The starting design is a 91-residue minibinder against immunity protein 10 of a polymorphic toxin system from Streptomycetaceae. All structures and binding outcomes here are predicted, not measured.

Target sequence: MAHEPLVTVETADFSVTYVLALDDDPETVEDVDAIIRARDSKKGWTATCMTPRMIAEEMDHRSTTGECAGGLYLRIPDIVIVREGGLDAMTRALVDLFGRYGMDTDVLPCFEDDEDEDD

Starting design: SILEEIKEFIEEKFSDLEGVEYTVEIYDGKILVFQGYTTDEEVFQKLKKKGEEVAKELSKIKNLKVKIRERRSYLGGRIIIYSLIIIIKLR

Folding the sequences together gives this model.
């Protein structure tokens, strides 16, 4: 059964939209892209949420393709490593992260809505 | 809108790849998501190469943030589905 490709979860301080691939299951997904938007500002962030198992699998795959020096390293600038899969765990991680750093933080790559930033 | 122009550009760029199924959708007028997939690894390498070229061209546009990802999934535990995802966000 096909799943909705975008899933938006609302929290007290932000919304997060997860981008699901074709066969991802929201309850178990281990590698998902997230777009986070603050409720009270135009600020947003991106994250790549991955489990340790998926990181290892990705590095193993790159050893077979030769990418990243044969899987020697993995660099994902916006990674958030989450111990368990599923959007619930990933959302709880993001809530804790932004609770610690605040909604004006740059701990993840950030952006602002482009509604005439230059005047 | 600029995202609808980008959607047409993407559809044109990927229209001649055989063996690839894809979707391109715009969400909330601000996010465009391309997902292309195939079960054929050689076809996927062509998809990936074209996706990287498209993402590079779109990154030249100053009000866009472009992210490209590859994913793999397993159908029935035996068949690999290769997916390329391009996420485009208006800044």
């Amino acid at each position: 059964m096909a799943h909705e490709p975008l899933v938006t979860v609302e929290t007290a301080d932000f919304s997060v939209t997860y981008v699901l691939a074709l066969d991802d299951d929201p309850e178990t997904v281990e590698d998902v892209d997230a777009i986070i938007r603050a409720r009270d500002s135009k600020k947003g962030w991106t994250a790549t949420c991955m489990t340790p198992r998926m990181i290892a699998e990705e590095m193993d795959h790159r050893s077979t393709t030769g990418e990243c020096a044969g899987g020697l390293y993995l660099r994902i600038p916006d990674i958030v490593i989450v111990r368990e899969g599923g959007l619930d765990a990933m959302t709880r991680a993001l809530v804790d992260l932004f609770g610690r750093y605040g909604m004006d933080t740059d701990v993840l790559p950030c952006f602002e809505d482009d509604e005439d930033e230059d005047d | 809108s600029i995202l609808e122009e980008i959607k047409e550009f993407i559809e044109e760029k990927f229209s001649d790849l055989e063996g690839v199924e894809y979707t391109v959708e715009i969400y909330d007028g601000k996010i465009l998501v391309f997902q292309g997939y195939t079960t054929d690894e050689e076809v996927f390498q062509k998809l990936k190469k074209k996706g990287e070229e498209v993402a590079k061209e779109l990154s030249k546009i100053k009000n866009l943030k472009v992210k490209i990802r590859e994913r793999r999934s397993y159908l029935g535990g035996r068949i690999i589905i290769y997916s390329l995802i391009i996420i485009i966000k208006l800044r």

The binder lays four strands against the target. Its Y27, I31, V33 and I87 cover a largely hydrophobic patch that includes target L6, V19 and I35. On the third strand, binder K67, R69 and R71 form salt bridges with a group of target aspartates: D24, D31, D33 and D78. On the fourth, binder K89 reaches target F111 and D113. This design is the first lead.

## Variant 1: position 27

Mutating Y to Q at position 27 helps predicted binding. On the binder's first strand, Y27 rests against target L6. Glutamine keeps that contact and adds hydrogen bonds to target T8 and T17, suggesting that its flexible amide reaches partners the rigid ring cannot. Elsewhere, binder E25 gains contact with target P5, while binder I85 leaves target A21. This variant becomes the current lead.

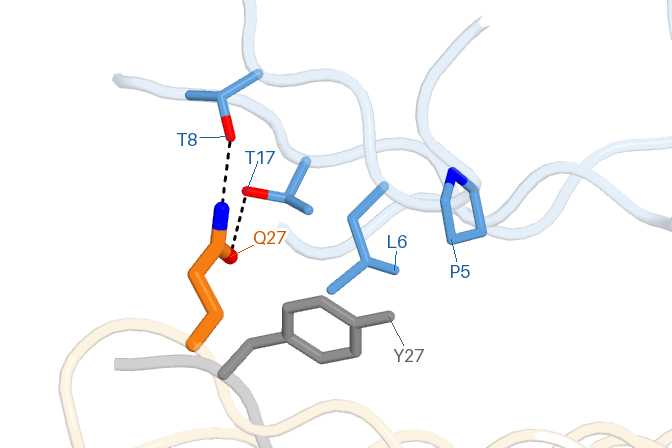
Y to Q at position 27, with the old side chain gray, the new one orange, and target P5, L6, T8 and T17 blue. Only one of the repeated predictions is pictured each time, with dashes for its possible hydrogen bonds; the discussion ignores those that don't recur across predictions.

## Variant 2: positions 25, 28 and 31

Combining E to D at position 25, D to S at position 28 and I to M at position 31 gives a large expected loss in affinity. In the lead, binder E25 touches target P5, binder D28 pairs with target R37 from a loop, and binder I31 lies against target I35. The variant has no reliable modelled placement, and no single mutation can be blamed. The lead is unchanged.

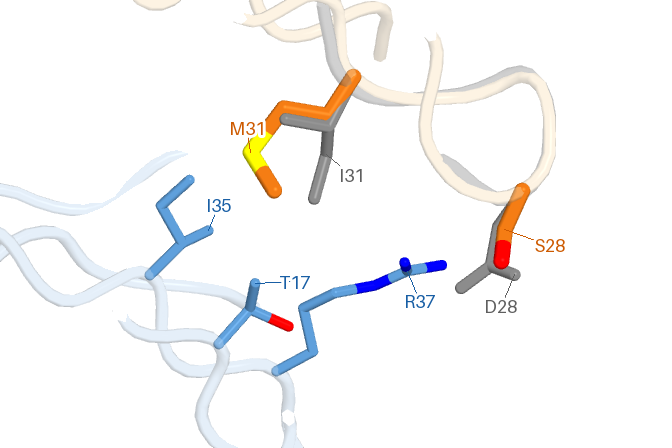
I to M at position 31 and D to S at position 28, overlaid on the earlier pose, with target T17, I35 and R37.

## Variant 3: position 74

With Y to K at position 74, the binder is predicted to stick about as tightly as before. This third-strand tyrosine only grazes target D23 and E57, and lysine only grazes D23. The added charge forms no salt bridge, which may explain its lack of effect. The lead keeps Y74.

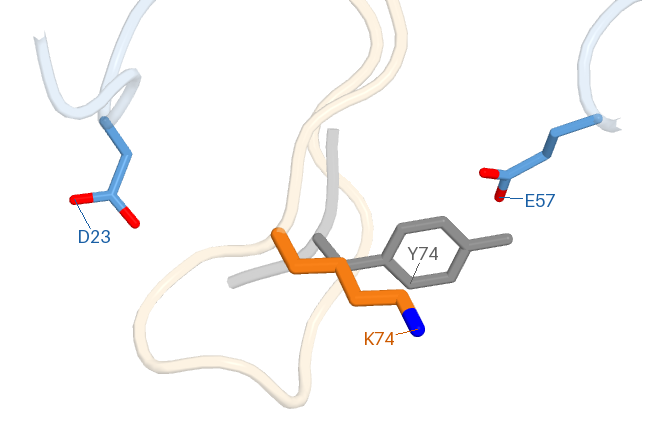
Y to K at position 74, with target D23 and E57.

## Variant 4: position 69

Carrying R to K at position 69, the modelled complex appears far less stable than the current lead. Binder R69 bridges target D31 and D33. Lysine keeps both salt bridges and adds a hydrogen bond to target T48, while binder K67 loses its bond to the backbone of target A47. These modest changes do not readily explain so large a loss, although arginine's broad, flat charged group may fit the aspartates better. R69 stays.

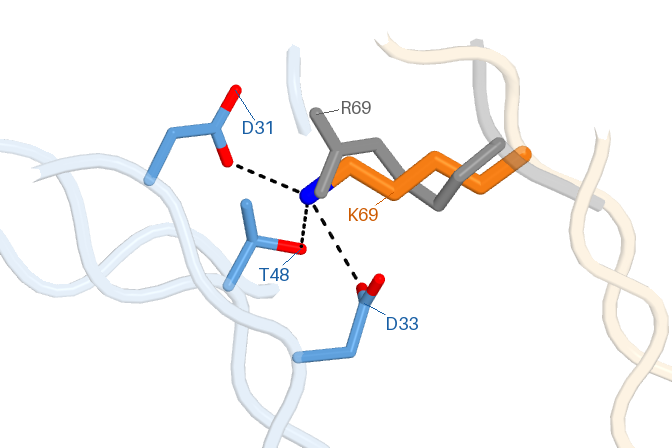
R to K at position 69, with target D31, D33 and T48.

## Variant 5: positions 71, 87 and 91

Together, R to M at position 71, I to M at position 87 and R to N at position 91 appear highly detrimental to predicted binding. In the lead, binder R71 pairs with target D24 and D31, binder I87 sits against target V19, D33 and I35, and binder R91 merely brushes the target's acidic tail. No dependable bound arrangement emerges for the variant. Lost charge pairing or disturbed packing could each contribute, and none of the mutations is kept.

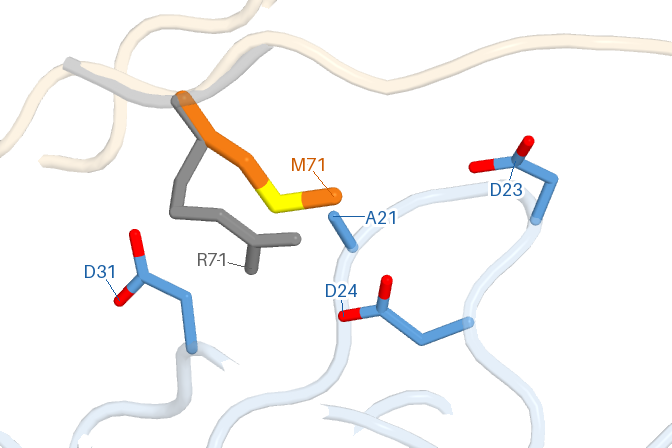
R to M at position 71, overlaid on the earlier pose, with target A21, D23, D24 and D31.

## Variant 6: positions 73, 81 and 87

Introducing S to K at position 73, I to L at position 81 and I to Y at position 87 badly hurts computed binding. In the lead, binder S73 has no consistent partner, binder I81 touches target L22, and binder I87 meets target V19, D33 and I35. The variant cannot be placed with confidence. Tyrosine may be too bulky for the site at 87, but the accompanying mutations leave this uncertain. The lead stands.

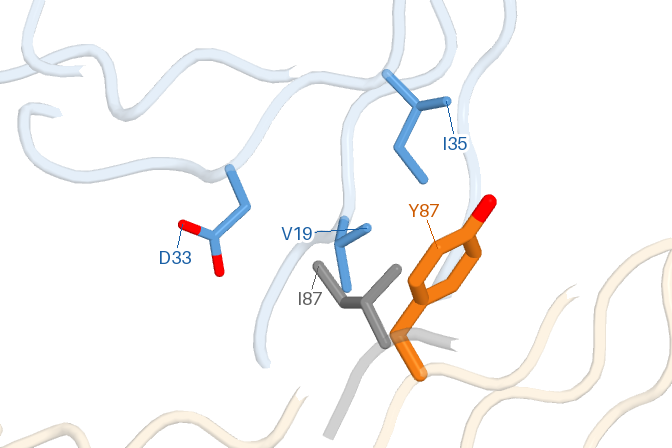
I to Y at position 87, with target V19, D33 and I35.

## Variant 7: position 87

For I to N at position 87 alone, the prediction is a large loss in affinity. Isoleucine on the fourth strand offers a branched, nonpolar surface to target V19 and I35, next to D33. With asparagine, similar in size but polar, no convincing complex is found. The site therefore seems to need hydrophobic packing, and I87 is retained.

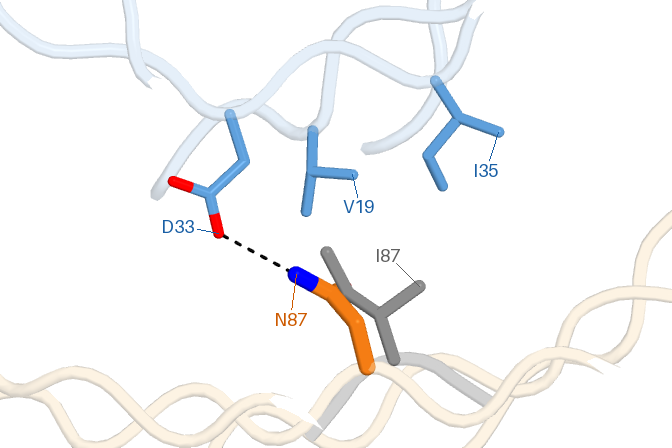
I to N at position 87, with target V19, D33 and I35.

## Variant 8: positions 27, 89 and 90

Q to L at position 27, K to M at position 89 and L to K at position 90 together are predicted to make the binder stick more tightly. Binder L27 gives up glutamine's hydrogen bonds but lies against target L6 and T17. Binder M89 loses lysine's salt bridge to target D113, keeps target F111, and adds packing with target I35 and T46. Binder position 90 only skims the target with either residue, and binder E25 loses target P5.

Broader nonpolar contact plausibly outweighs the lost polar bonds, though this comparison cannot divide the credit. All three mutations enter the current lead.

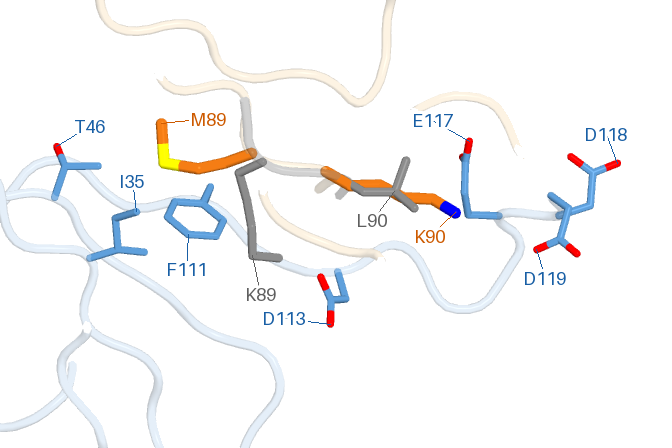
K to M at position 89 and L to K at position 90, with target residues including I35, T46, F111 and D113.

## Variant 9: position 74

With Y to K at position 74 in this new background, the modelled complex appears about as stable as the current lead. A glancing contact with target E57 gives way to an equally faint one with target D23. Neither side chain seems to contribute much, and Y74 remains.

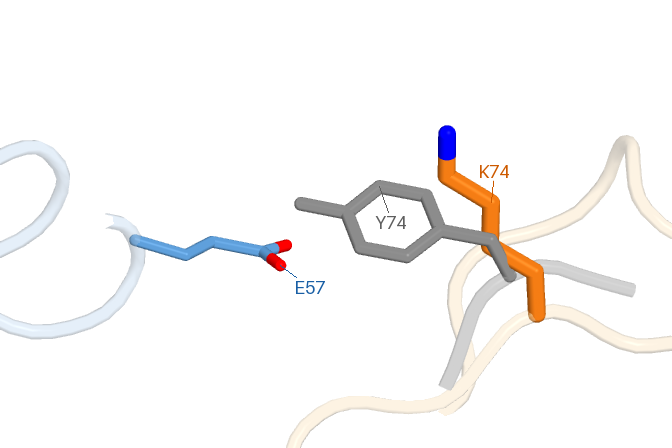
Y to K at position 74, with target E57.

## Variant 10: position 83

S to Y at position 83 appears beneficial to predicted binding. The small serine on the fourth strand makes no lasting contact, whereas tyrosine rests against target A21 and hydrogen bonds to target D23. It probably fills a gap, offering both a ring for packing and a polar tip.

Binder S73 also gains a hydrogen bond to target D23, and binder E25 and I31 pick up target P5 and T17, respectively. Binder R71 loses contact with target A21, as does binder I81 with target L22. This variant becomes the current lead.

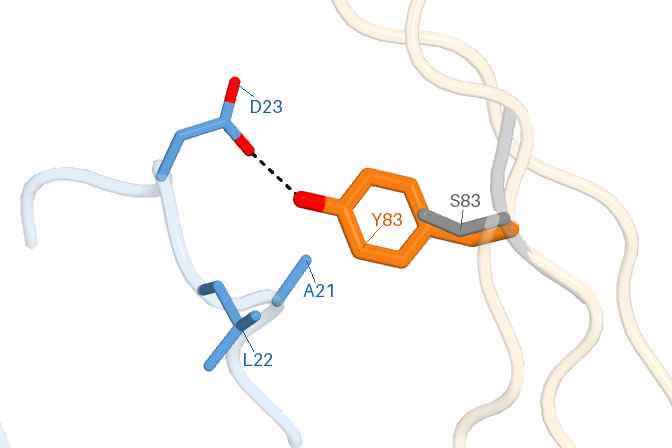
S to Y at position 83, with target A21, L22 and D23.

## Variant 11: position 74

Evaluated alongside binder Y83, Y to K at position 74 neither helps nor hurts computed binding appreciably. Tyrosine lightly brushes target D23 and E57, and lysine finds no steady partner. Nearby acidic residues are apparently not enough to make a positive charge useful. The mutation is not kept.

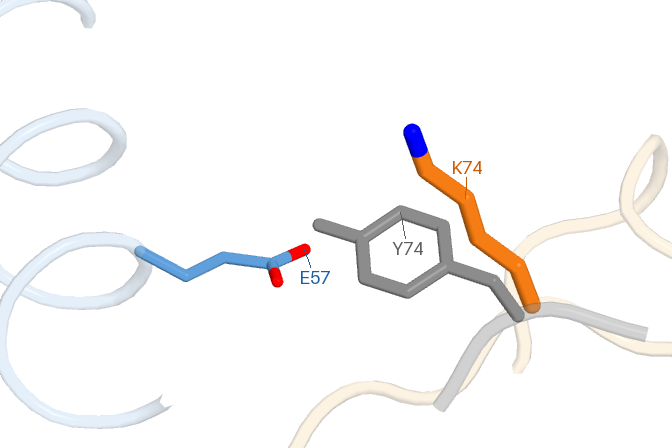
Y to K at position 74, shown with target E57.

## Variant 12: positions 33, 35 and 69

V to L at position 33, Q to F at position 35 and R to N at position 69 bring a large expected drop in affinity. On the second strand, binder L33 keeps target V19 but loses L6. Binder F35 trades a hydrogen bond to the backbone of target L20 for packing with target E4, V19 and A21. Binder N69 hydrogen bonds to target D33 but cannot replace the salt bridges to D31 and D33.

Given variant 4, losing the arginine is a plausible cause, though it is not isolated here. The lead is unchanged.

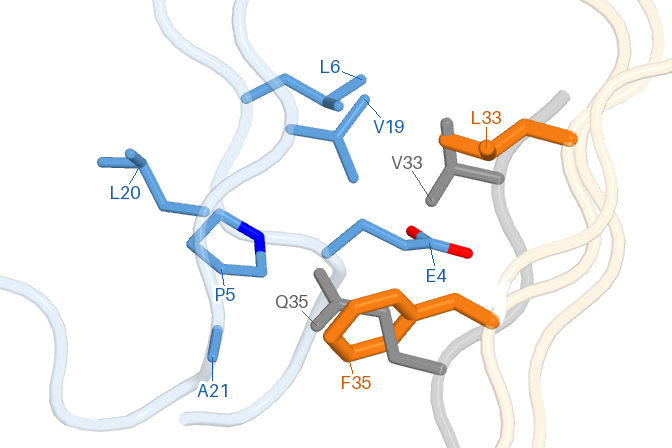
Q to F at position 35 and V to L at position 33, with target E4, P5, L6, V19, L20 and A21.

## Variant 13: position 35

Put simply, Q to M at position 35 is predicted to leave the binder sticking much as before. Glutamine's hydrogen bond to the backbone of target L20 is replaced by methionine's packing against target A21. The exchange seems roughly even, suggesting that this bond is replaceable. The lead keeps Q35.

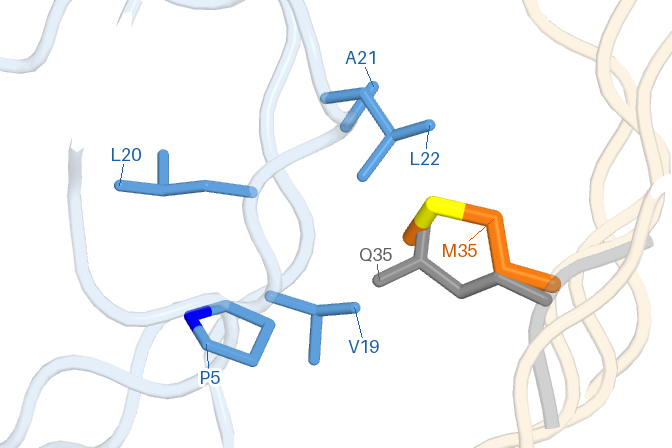
Q to M at position 35, with target P5, V19, L20, A21 and L22.

## Variant 14: positions 15, 30 and 71

Carrying S to K at position 15, K to M at position 30 and R to K at position 71, the modelled complex appears about as stable as the current lead. Binder position 15, in the first helix, has no steady target contact either way. Binder M30 removes a positive charge beside target R37 but also loses packing there. Binder K71 preserves arginine's salt bridge to target D24 and its hydrogen bond to the backbone of target D31.

Lysine thus seems tolerable at 71, although opposing effects could be cancelling. None of the three is carried forward.

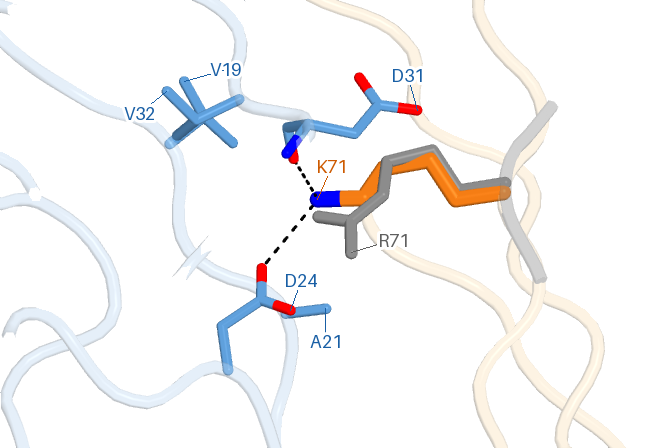
R to K at position 71, with target V19, A21, D24, D31 and V32.

## Variant 15: position 25

E to Q at position 25 appears inconsequential for predicted binding. Both side chains lean from the first strand onto target P5, a contact unlikely to depend on charge. E25 stays.

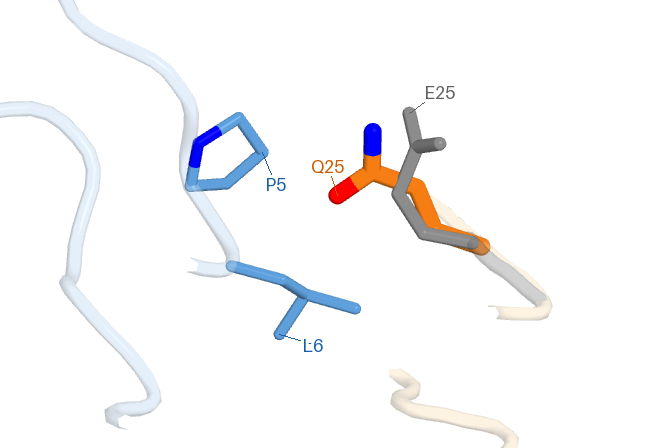
E to Q at position 25, with target P5 and L6.

## Variant 16: position 69

Mutating R to I at position 69 severely hurts computed binding. Isoleucine still touches target D33, but the salt bridges to D31 and D33 disappear. Binder R71 switches its pairing from target D24 to D33, apparently without making up the loss. A nonpolar side chain probably leaves this acidic patch poorly satisfied, and R69 is retained.

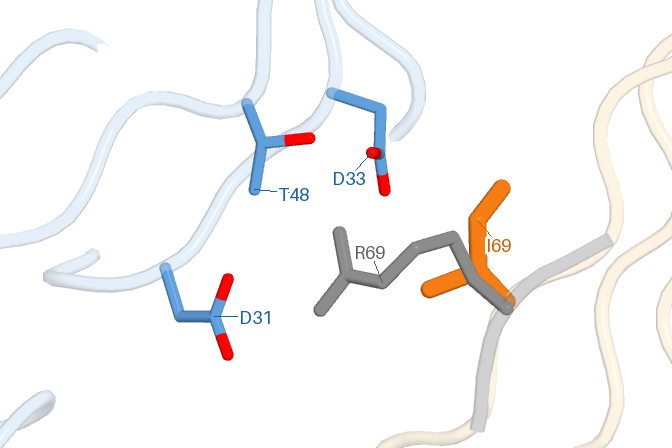
R to I at position 69, with target D31, D33 and T48.

## Variant 17: position 89

For M to K at position 89, the prediction is a large loss in affinity. The restored lysine touches target F111 but loses I35 and T46, and it does not recover its earlier salt bridge to target D113. Binder I87 also loses target V19, and binder K90 loses a backbone hydrogen bond to target R37. This single reversion supports an important role for methionine's nonpolar packing in the current lead, which keeps M89.

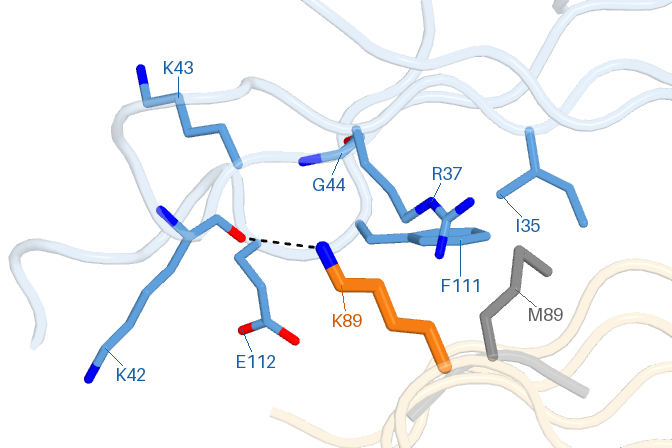
M to K at position 89, with target residues including I35, R37 and F111.

## What the target wants

The best design overall is variant 10, with far better predicted binding than the start. It carries Y to L at position 27, S to Y at position 83, K to M at position 89 and L to K at position 90.

Final design: SILEEIKEFIEEKFSDLEGVEYTVEILDGKILVFQGYTTDEEVFQKLKKKGEEVAKELSKIKNLKVKIRERRSYLGGRIIIYYLIIIIMKR

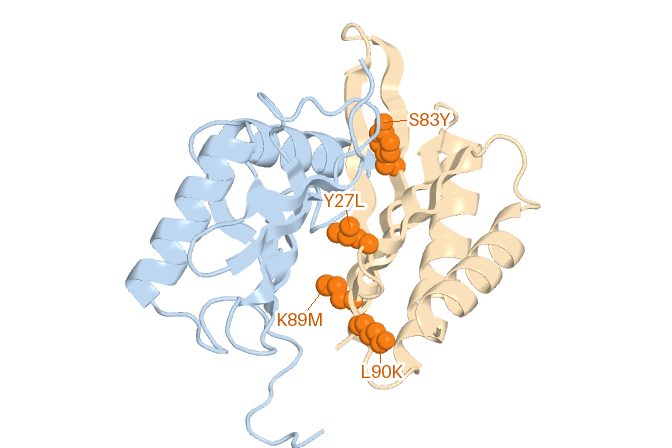
The final complex, with the target pale blue, the binder pale orange, and side chains that differ from the start as orange spheres.

The predictions favor hydrophobic packing beside well-placed positive charges. Binder I87 and M89 supply nonpolar side chains for the surface around target V19, I35, T46 and F111, with binder L27, I31 and V33 extending the coverage. Binder R69 meets target D31 and D33, flanked by the salt bridges of binder K67 and R71. At binder position 83, tyrosine is favored over serine and reaches both target A21 and D23.

Binder positions 25, 35 and 74 tolerate the single mutations tried, without predicted gain. The predictions argue against a polar residue such as asparagine at binder position 87, a return to lysine at 89, and replacing the arginine at 69, even with a residue of the same charge.